# Substitutions in a nanobody against a BspA family protein

The target is a bacterial BspA family leucine-rich repeat surface protein.

Target sequence: MKHKPTNVFELKELVRNEKINLGDIDTSNVGSFGLLFQNSTRKDFSGIETWGTSNVTYMVGTFSGAKHFNQDISSWDVSNVFEMSNMFLDADSFNQVVKWLGCS

Starting nanobody, numbered sequentially along the chain: QVQLVESGGGLVQAGGSLRLSCVVSGSASFFDDAGWYRQAPGKQRELVAAIEGGGSISYVDSVKGRFTISKDNAKKTVYLQMNSLKPEDTADYFCNLLYFDGDSGWVWGQGTQVTVSS

Folding the sequences together gives this model.
């Protein structure tokens, strides 16, 4: 892992750089994914499925308006997430069955 | 519309203290993640302190033990308590936060200037 952000502010700066491979980011120390990819123009989300999410407590609007997002994130540990509202709002390409969406 | 207003900046001598405030106005009833950034003349903007919705707090090494971020949800306010100020802390300080109010987004304040003289 080439990057290890310690909060959502550092993480959002990294993900806005579309040249950074998402699989190179160690998210284990990040506690929030709020609006992380809001209105993102990123087309390649490969590697995001490998993110450590067990410390994340907040995922509101994470992919809201991310028009090209369609990665399978069923592997994410969302057991500590207490808010997921609008996570895929206006994510026009999203077409995955995500088993944990029923566990809120 | 959500608006942020920073205040509390000013001129202070080295060793002194300031308390910055960032007040969220408008219809916002909920914000989870908040951060303070600073930008000194000729330098890039840097994150100074962050508080995440789950309560996790982080600081850049240069301010650890001197600065404290906190929030008061009832007052819709984020604070940065700055103690033991140094001339190198001189910068414009900006609040950035995640809000949720039927519509959601990242919003920036206009900034407040902190000047620390020797």
């Amino acid at each position: 892992m080439k990057h290890k952000p310690t909060n959502v502010f550092e993480l959002k700066e990294l993900v806005r750089n579309e040249k950074i491979n998402l699989g190179d980011i160690d998210t284990s120390n990040v506690g929030s994914f709020g609006l992380l990819f809001q209105n993102s123009t990123r087309k390649d989300f490969s590697g995001i499925e490998t993110w450590g999410t067990s410390n994340v407590t907040y995922m509101v609007g994470t992919f809201s308006g991310a028009k090209h997002f369609n990665q399978d994130i069923s592997s994410w540990d969302v057991s500590n997430v207490f808010e997921m509202s609008n996570m895929f709002l206006d994510a026009d390409s999203f077409n995955q069955v995500v088993k944990w969406l029923g566990c809120s | 519309q959500v608006q942020l207003v920073e205040s509390g900046g000013g001129l202070v001598q080295a060793g002194g203290s300031l308390r910055l405030s960032c007040v969220v106005s408008g219809s916002a009833s909920f914000f989870d993640d908040a951060g303070w950034y600073r930008q000194a003349p000729g330098k890039q903007r840097e994150l100074v302190a962050a508080i995440e919705g789950g309560g996790s707090i982080s600081y850049v090494d240069s301010v650890k033990g001197r600065f404290t971020i906190s929030k008061d949800n009832a007052k819709k306010t984020v604070y940065l308590q700055m103690n033991s100020l140094k001339p190198e802390d001189t910068a414009d300080y900006f609040c950035n936060l995640l809000y949720f109010d039927g519509d959601s987004g990242w919003v920036w304040g206009q900034g407040t200037q902190v000047t620390v003289s020797s």

All structures and outcomes here are computed predictions, and none has been confirmed by experiment.

## Gly35Leu + Ile51Leu + Gly54His

Problem: In the starting design, our baseline, binder Gly35 and Ile51 graze target Phe9, and binder Gly54 grazes target Thr57. Is predicted binding impaired by Gly35Leu + Ile51Leu + Gly54His?

Solution: Yes, severely. The mutant has no reliable placement on the target. Replacing glycines with bulky residues may crowd the interface or strain the backbone.

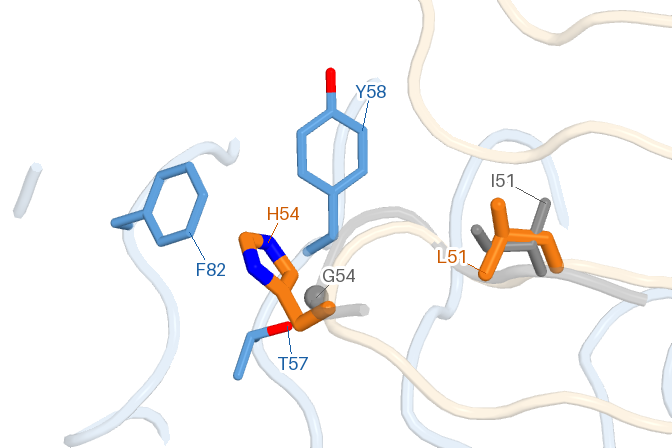
Gly54His and Ile51Leu near target Thr57, Tyr58 and Phe82, with old side chains gray, new ones orange and target residues blue. Only one of the repeated predictions is pictured each time, with dashes for its possible hydrogen bonds; the discussion ignores those that don't recur across predictions.

## Gly35Ser + Ser104Thr

Problem: Binder Gly35 grazes target Phe9. In CDR3, Ser104 rests against target Leu35, and its backbone hydrogen-bonds to target Gln38. Does Gly35Ser + Ser104Thr help or hurt predicted binding?

Solution: Neither, so the baseline stays. Ser35 meets target Phe9 more fully, while Thr104 keeps only a faint touch on target Gln38. Gain and loss may cancel.

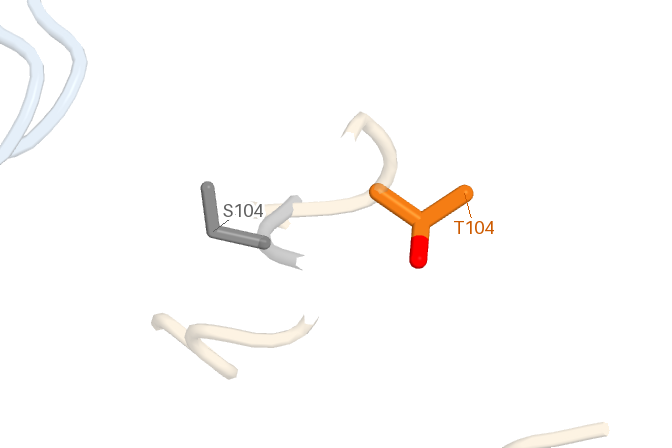
Ser104Thr, with the old binder laid onto the new pose and no target residue close enough to draw.

## Ser58Tyr

Problem: Binder Ser58, in CDR2, hydrogen-bonds to target Asn7. Imagine a mutant differing only by Ser58Tyr. How would its predicted affinity compare?

Solution: It is roughly unchanged, and the baseline stays. The new ring lies against target Asn7, while binder Ala50 loses that contact. Packing apparently makes up for the missing hydrogen bond.

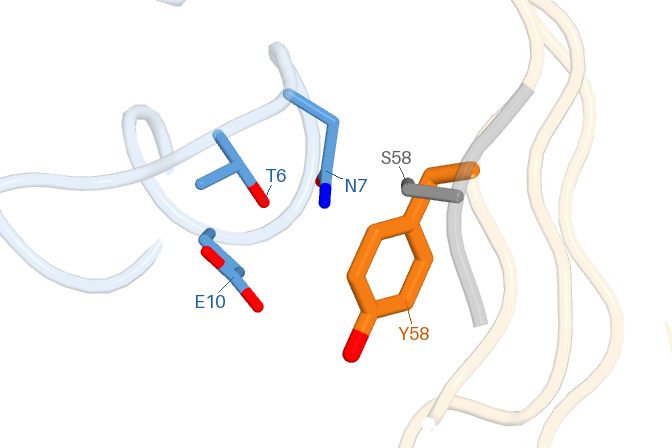
Ser58Tyr beside target Thr6, Asn7 and Glu10.

## Ser58Leu + Trp106Tyr

Problem: Binder Ser58 bonds to target Asn7, and Trp106 in CDR3 spans target Val8, Phe9, Lys12 and Leu35. Does Ser58Leu + Trp106Tyr improve modelled binding?

Solution: No, it is far worse, with no dependable pose. Since position 58 tolerates a large residue, suspicion falls on tyrosine covering less of this mostly nonpolar patch than tryptophan.

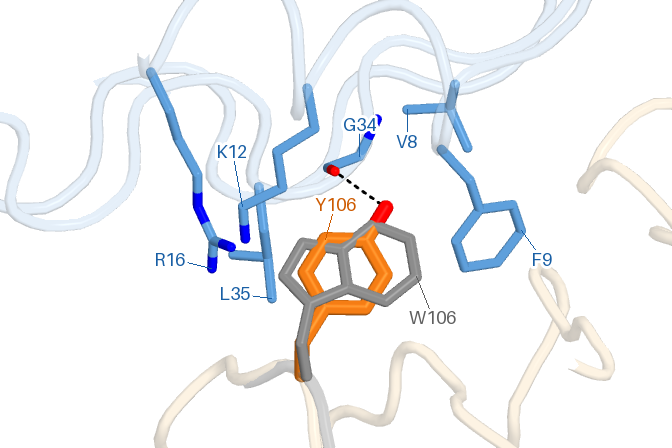
Trp106Tyr among target Val8, Phe9, Lys12 and Leu35.

## Glu52Gln

Problem: Binder Glu52, in CDR2, sits against target Asn7, Gly31 and Ser32 and hydrogen-bonds to the backbone of target Val8, Gly31 and Ser32. Is Glu52Gln expected to increase affinity?

Solution: No, a decrease is expected. Gln52 loses the bond to target Ser32 and the packing against Gly31 and Ser32, while binder Asp33 loses target Phe9. A charged carboxylate, accepting hydrogen bonds at both oxygens, probably suits these backbone NH groups better than an amide.

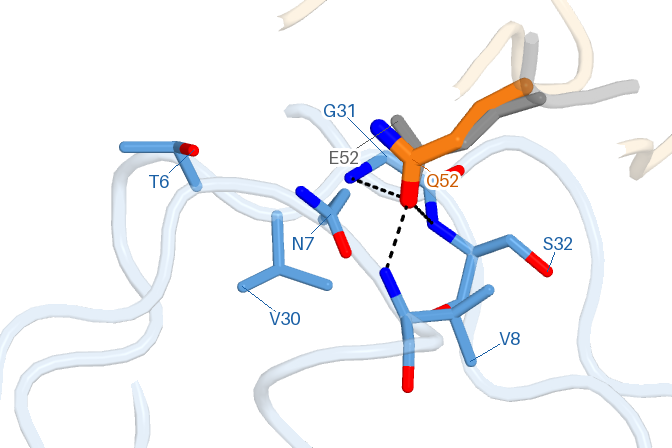
Glu52Gln near target Asn7, Val8, Gly31 and Ser32.

## Ser58Thr + Asn96Trp

Problem: Binder Ser58 bonds to target Asn7. Asn96, in CDR3, touches target Phe9 and hydrogen-bonds to Lys12. Is predicted binding impaired by Ser58Thr + Asn96Trp?

Solution: Yes, greatly, and the pose becomes uncertain. Threonine retains a hydroxyl, so the likelier cause is tryptophan, which adds bulk and cannot accept the lysine's hydrogen bond.

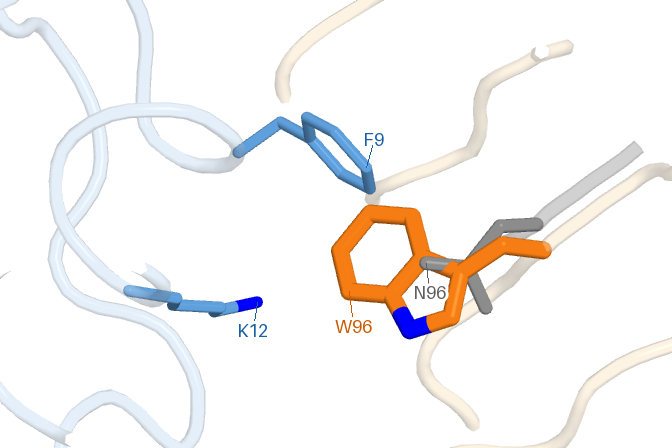
Asn96Trp beside target Phe9 and Lys12.

## Ala50Ser + Leu98Met + Gly105Leu

Problem: Binder Ala50, in CDR2, contacts target Asn7 and Phe9. In CDR3, Leu98 meets target Gly34 and Leu35, and Gly105 skims target Leu35 and Gln38. Does Ala50Ser + Leu98Met + Gly105Leu help or hurt predicted binding?

Solution: It hurts. Met98 also reaches target Tyr58, but Leu105 gains nothing, Ser50 loses target Asn7, and binder Asn96 loses target Phe9. Poorer packing around that phenylalanine may outweigh the extra reach.

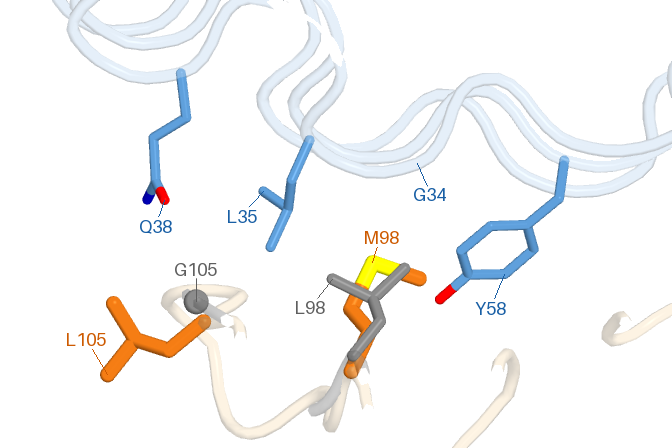
Leu98Met and Gly105Leu near target Gly34, Leu35, Gln38 and Tyr58.

## Asp33Tyr + Ala50Ser

Problem: Binder Asp33, in CDR1, touches target Val8 and Phe9 and hydrogen-bonds to target Ser32. Binder Ala50 contacts target Asn7 and Phe9. With only Asp33Tyr + Ala50Ser changed, how would predicted affinity compare?

Solution: It is lower. Tyr33 adds target Asn7, and binder Asp32 takes over the bond to target Ser32. Binder Trp108 gains target Phe9, but Ser50 and Leu47 lose it. Binder Ser58 loses its hydrogen bond, and Trp106 loses target Leu35. The bulky ring may displace its neighbors, though Ala50Ser could also contribute.

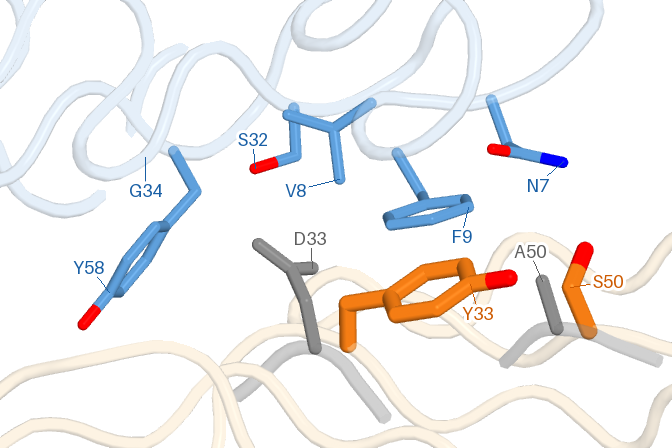
Asp33Tyr and Ala50Ser near target Asn7, Val8, Phe9 and Ser32.

## Asp32Pro + Ala50Leu

Problem: Binder Asp32, in CDR1, leans on and hydrogen-bonds to target Tyr58, while Ala50 meets target Asn7 and Phe9. Does Asp32Pro + Ala50Leu strengthen modelled binding?

Solution: No, it is much weaker, and no credible complex emerges. Proline may distort the loop, or leucine may overfill alanine's space.

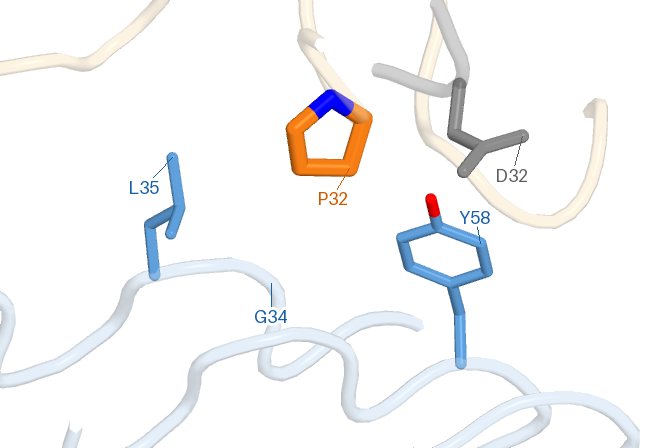
Asp32Pro near target Gly34, Leu35 and Tyr58.

## Asp32Gly + Ser104Ala

Problem: Binder Asp32 bonds to target Tyr58. Ser104 touches target Leu35 and bonds through its backbone to target Gln38. Is Asp32Gly + Ser104Ala expected to increase affinity?

Solution: Yes, an increase is expected, and this mutant becomes the baseline. Gly32 only grazes target Tyr58, and Ala104 keeps Leu35 but not the Gln38 bond. The backbone of binder Gly102 now bonds to target Asn86, while binder Asn96 and Trp106 lose target Phe9 and Val8, respectively. The contacts do not readily explain the gain.

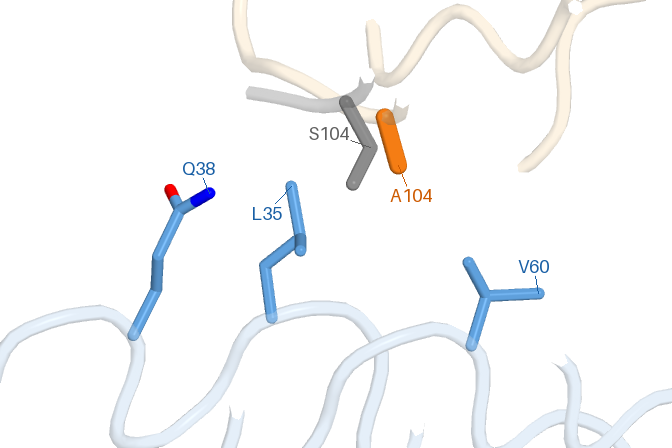
Ser104Ala near target Leu35, Gln38 and Val60.

## Ser58Asn + Trp106Phe

Problem: Binder Ser58 bonds to target Asn7, and Trp106 now covers target Phe9, Lys12 and Leu35. Is predicted binding impaired by Ser58Asn + Trp106Phe?

Solution: Yes. Asn58 trades the bond for contact with target Thr6, and Phe106 retains only target Lys12. Binder Glu52, Phe100 and Gly102 also lose interactions. As with tyrosine, the smaller ring seems unable to span the patch, though neither is tested alone.

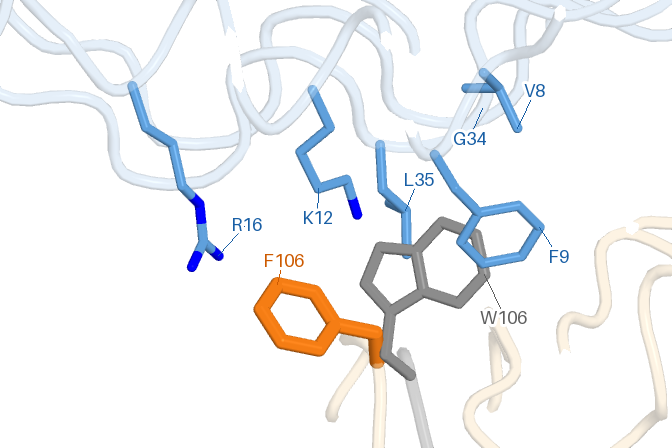
Trp106Phe among target Phe9, Lys12 and Leu35.

## Asp33Val + Phe100Thr

Problem: Binder Asp33 touches target Val8 and Phe9 and bonds to Ser32. In CDR3, Phe100 lies against target Val60 and Ser85. Does Asp33Val + Phe100Thr help or hurt predicted binding?

Solution: It hurts. Val33 touches target Phe9, Ser32 and Tyr58 but cannot form the side-chain hydrogen bond, and Thr100 makes no lasting contact. Binder Phe31 moves onto target Tyr58 and Val60, while Glu52 and Leu98 lose packing. Either the missing bond or the lost nonpolar contact could be responsible.

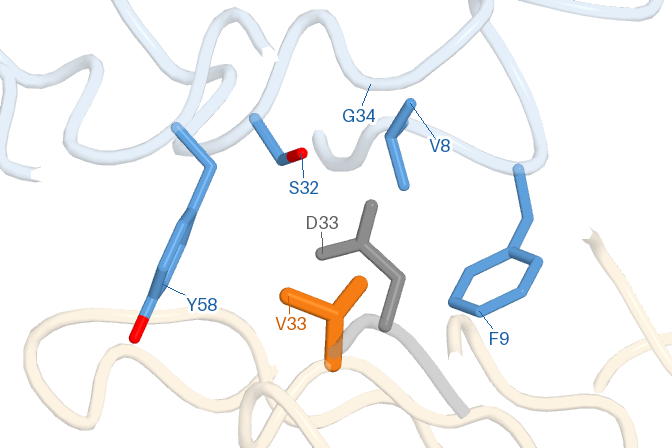
Asp33Val near target Val8, Phe9, Ser32 and Tyr58.

## Ala50Glu + Leu98Phe + Gly102Lys

Problem: Binder Ala50 meets target Asn7 and Phe9, Leu98 meets target Gly34, Leu35 and Tyr58, and Gly102 bonds to target Asn86. With Ala50Glu + Leu98Phe + Gly102Lys, how would predicted affinity compare?

Solution: It is far lower, with no trustworthy pose. Every substitution adds bulk, and burying a glutamate beside target Phe9 could be especially costly.

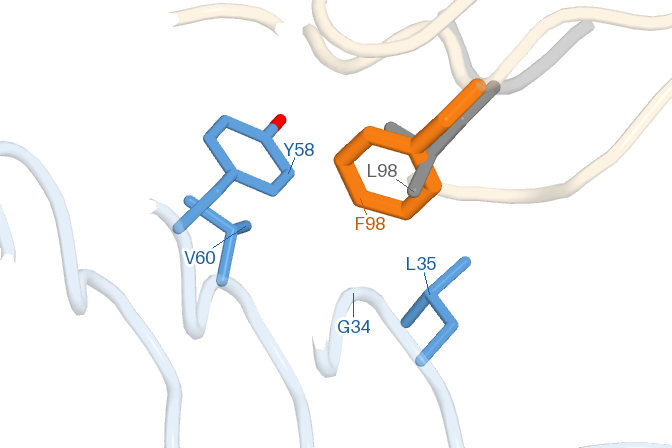
Leu98Phe near target Gly34, Leu35, Tyr58 and Val60.

## Asp33Arg + Gly53Glu + Asp103Pro

Problem: Binder Asp33 bonds to target Ser32 beside Val8 and Phe9. Gly53, in CDR2, skims target Tyr58 and Phe82, and Asp103, in CDR3, skims target Asn86. Does Asp33Arg + Gly53Glu + Asp103Pro improve modelled binding?

Solution: No, it is much worse, and the binder finds no convincing position. Arginine's length and reversed charge plausibly disrupt the aspartate's site, but the other substitutions may share the blame.

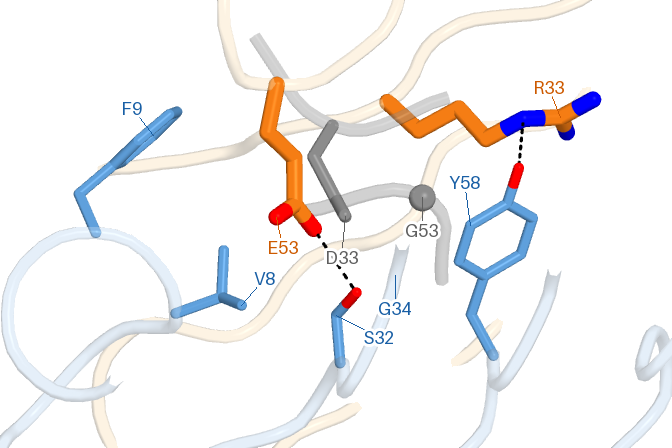
Asp33Arg and Gly53Glu near target Phe9, Ser32 and Tyr58.

## Gly32Phe

Problem: Binder Gly32 only brushes target Tyr58. Is Gly32Phe expected to increase affinity?

Solution: No, little change is expected, and the baseline stays. Phe32 reaches target Tyr58, Val60 and Glu83, while binder Leu98 loses target Tyr58. The ring may partly replace existing packing, so more contact need not mean a better design.

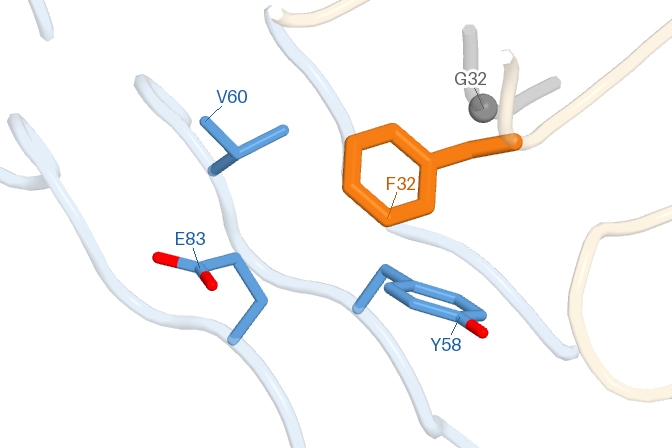
Gly32Phe beside target Tyr58, Val60 and Glu83.

## Ser58Thr + Leu98Gly + Phe100Val

Problem: Binder Ser58 bonds to target Asn7, Leu98 meets target Gly34, Leu35 and Tyr58, and Phe100 meets target Val60 and Ser85. Is predicted binding impaired by Ser58Thr + Leu98Gly + Phe100Val?

Solution: Not at all. It is enhanced, and this mutant becomes the baseline. Thr58 keeps the hydrogen bond, while Gly98 and Val100 touch only lightly. Binder Trp106 gains a bond to the backbone of target Leu35, and Asp33 gains target Tyr58, although Gly102 and Ala104 lose their contacts. A slimmer CDR3 may let its neighbors settle closer, but no substitution can be credited alone.

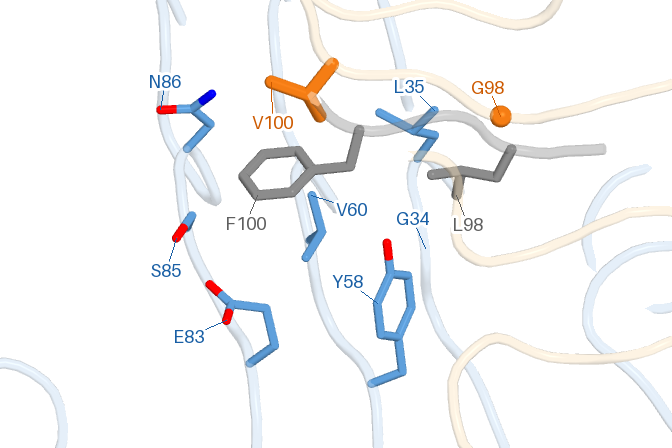
Phe100Val and Leu98Gly near target Leu35, Tyr58, Val60 and Asn86.

## Ala34Trp + Glu52Tyr

Problem: Binder Ala34, in CDR1, grazes target Phe9, and Glu52 bonds to the backbone of target Val8 and Gly31. Does Ala34Trp + Glu52Tyr help or hurt predicted binding?

Solution: It hurts badly, leaving no reliable pose. Even glutamine does worse at position 52, so tyrosine probably fits poorly. Tryptophan may also crowd the binder's own fold.

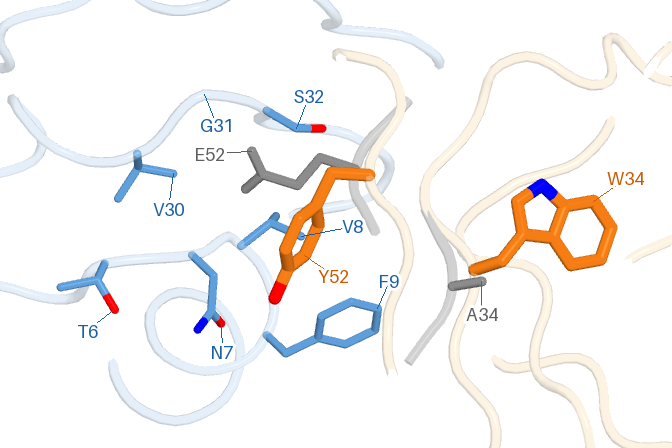
Glu52Tyr and Ala34Trp near target Val8, Phe9, Gly31 and Ser32.

## Gly53Ala

Problem: Binder Gly53 lightly touches target Tyr58 and Phe82. Imagine a mutant differing only by Gly53Ala. How would its predicted affinity compare?

Solution: It is higher, and this mutant becomes the baseline. Ala53 rests against target Tyr58. The added methyl probably fills a small gap beside the ring and may steady the loop.

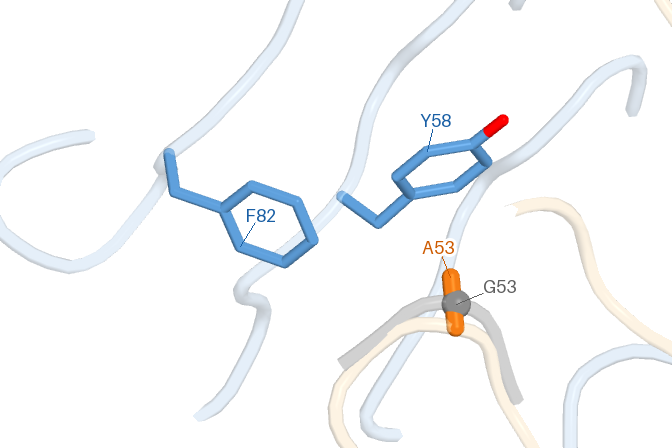
Gly53Ala beside target Tyr58 and Phe82.

## Asp33Ser + Asn96Phe

Problem: Binder Asp33 touches target Val8, Phe9 and Tyr58 and bonds to Ser32. Binder Asn96 touches target Phe9 and bonds to Lys12. Does Asp33Ser + Asn96Phe strengthen modelled binding?

Solution: No, it is far weaker, with no dependable placement. Serine may be too short for aspartate's role, and phenylalanine, like tryptophan earlier, cannot accept the lysine's hydrogen bond.

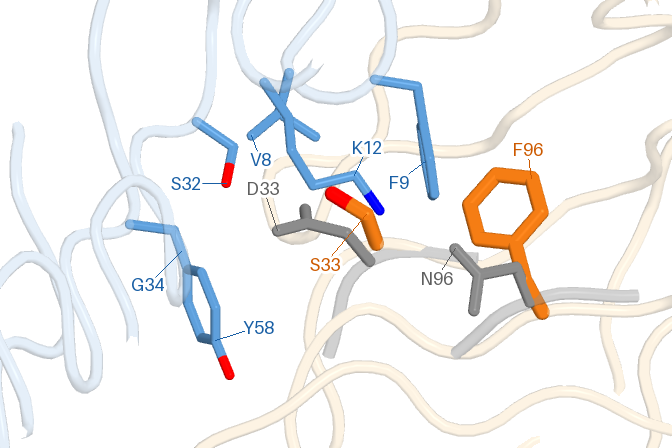
Asp33Ser and Asn96Phe, with the mutant laid onto the earlier design's pose, near target Phe9, Lys12 and Ser32.

## The final design

The best design carries Asp32Gly + Gly53Ala + Ser58Thr + Leu98Gly + Phe100Val + Ser104Ala. It is predicted to bind far better than the start, with a confidently modelled interface.

Final sequence: QVQLVESGGGLVQAGGSLRLSCVVSGSASFFGDAGWYRQAPGKQRELVAAIEAGGSITYVDSVKGRFTISKDNAKKTVYLQMNSLKPEDTADYFCNLGYVDGDAGWVWGQGTQVTVSS

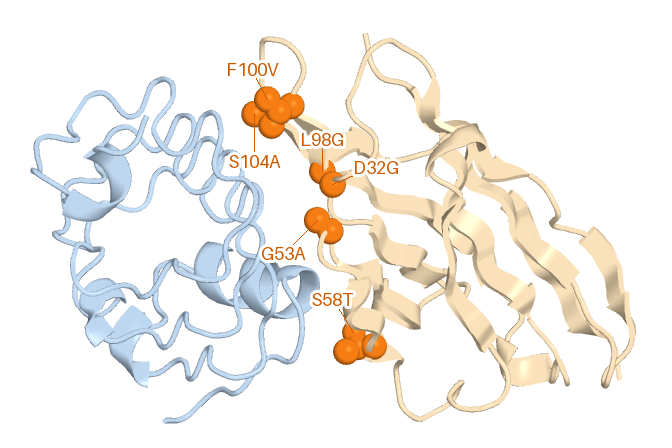
The final complex, with the target pale blue, the binder pale orange and side chains that differ from the start as orange spheres.

## What this target wants

The predictions favor close packing around target Phe9, supplied by binder Asp33, Ala50, Asn96 and Trp106, plus framework Tyr37 and Leu47. Tryptophan appears best at 106, where it also spans target Lys12 and Leu35.

They also favor compact hydrogen-bonding groups: binder Glu52 for the target backbone at Val8 and Gly31, Asp33 for target Ser32, and Asn96 for target Lys12. Binder Thr58 bonds to target Asn7, although its position is more forgiving.

Small side chains suit the rest: binder Ala53 against target Tyr58, Val100 against target Val60, glycine at 98, and Ala104, whose backbone bonds to target Gln38. Position 32 accepts glycine or phenylalanine.

The predictions discourage neutralizing binder Glu52, replacing Asp33, enlarging Ala50, putting aromatics at 96 and shrinking Trp106. Only the first is tested alone, so the others remain inferences from combined substitutions.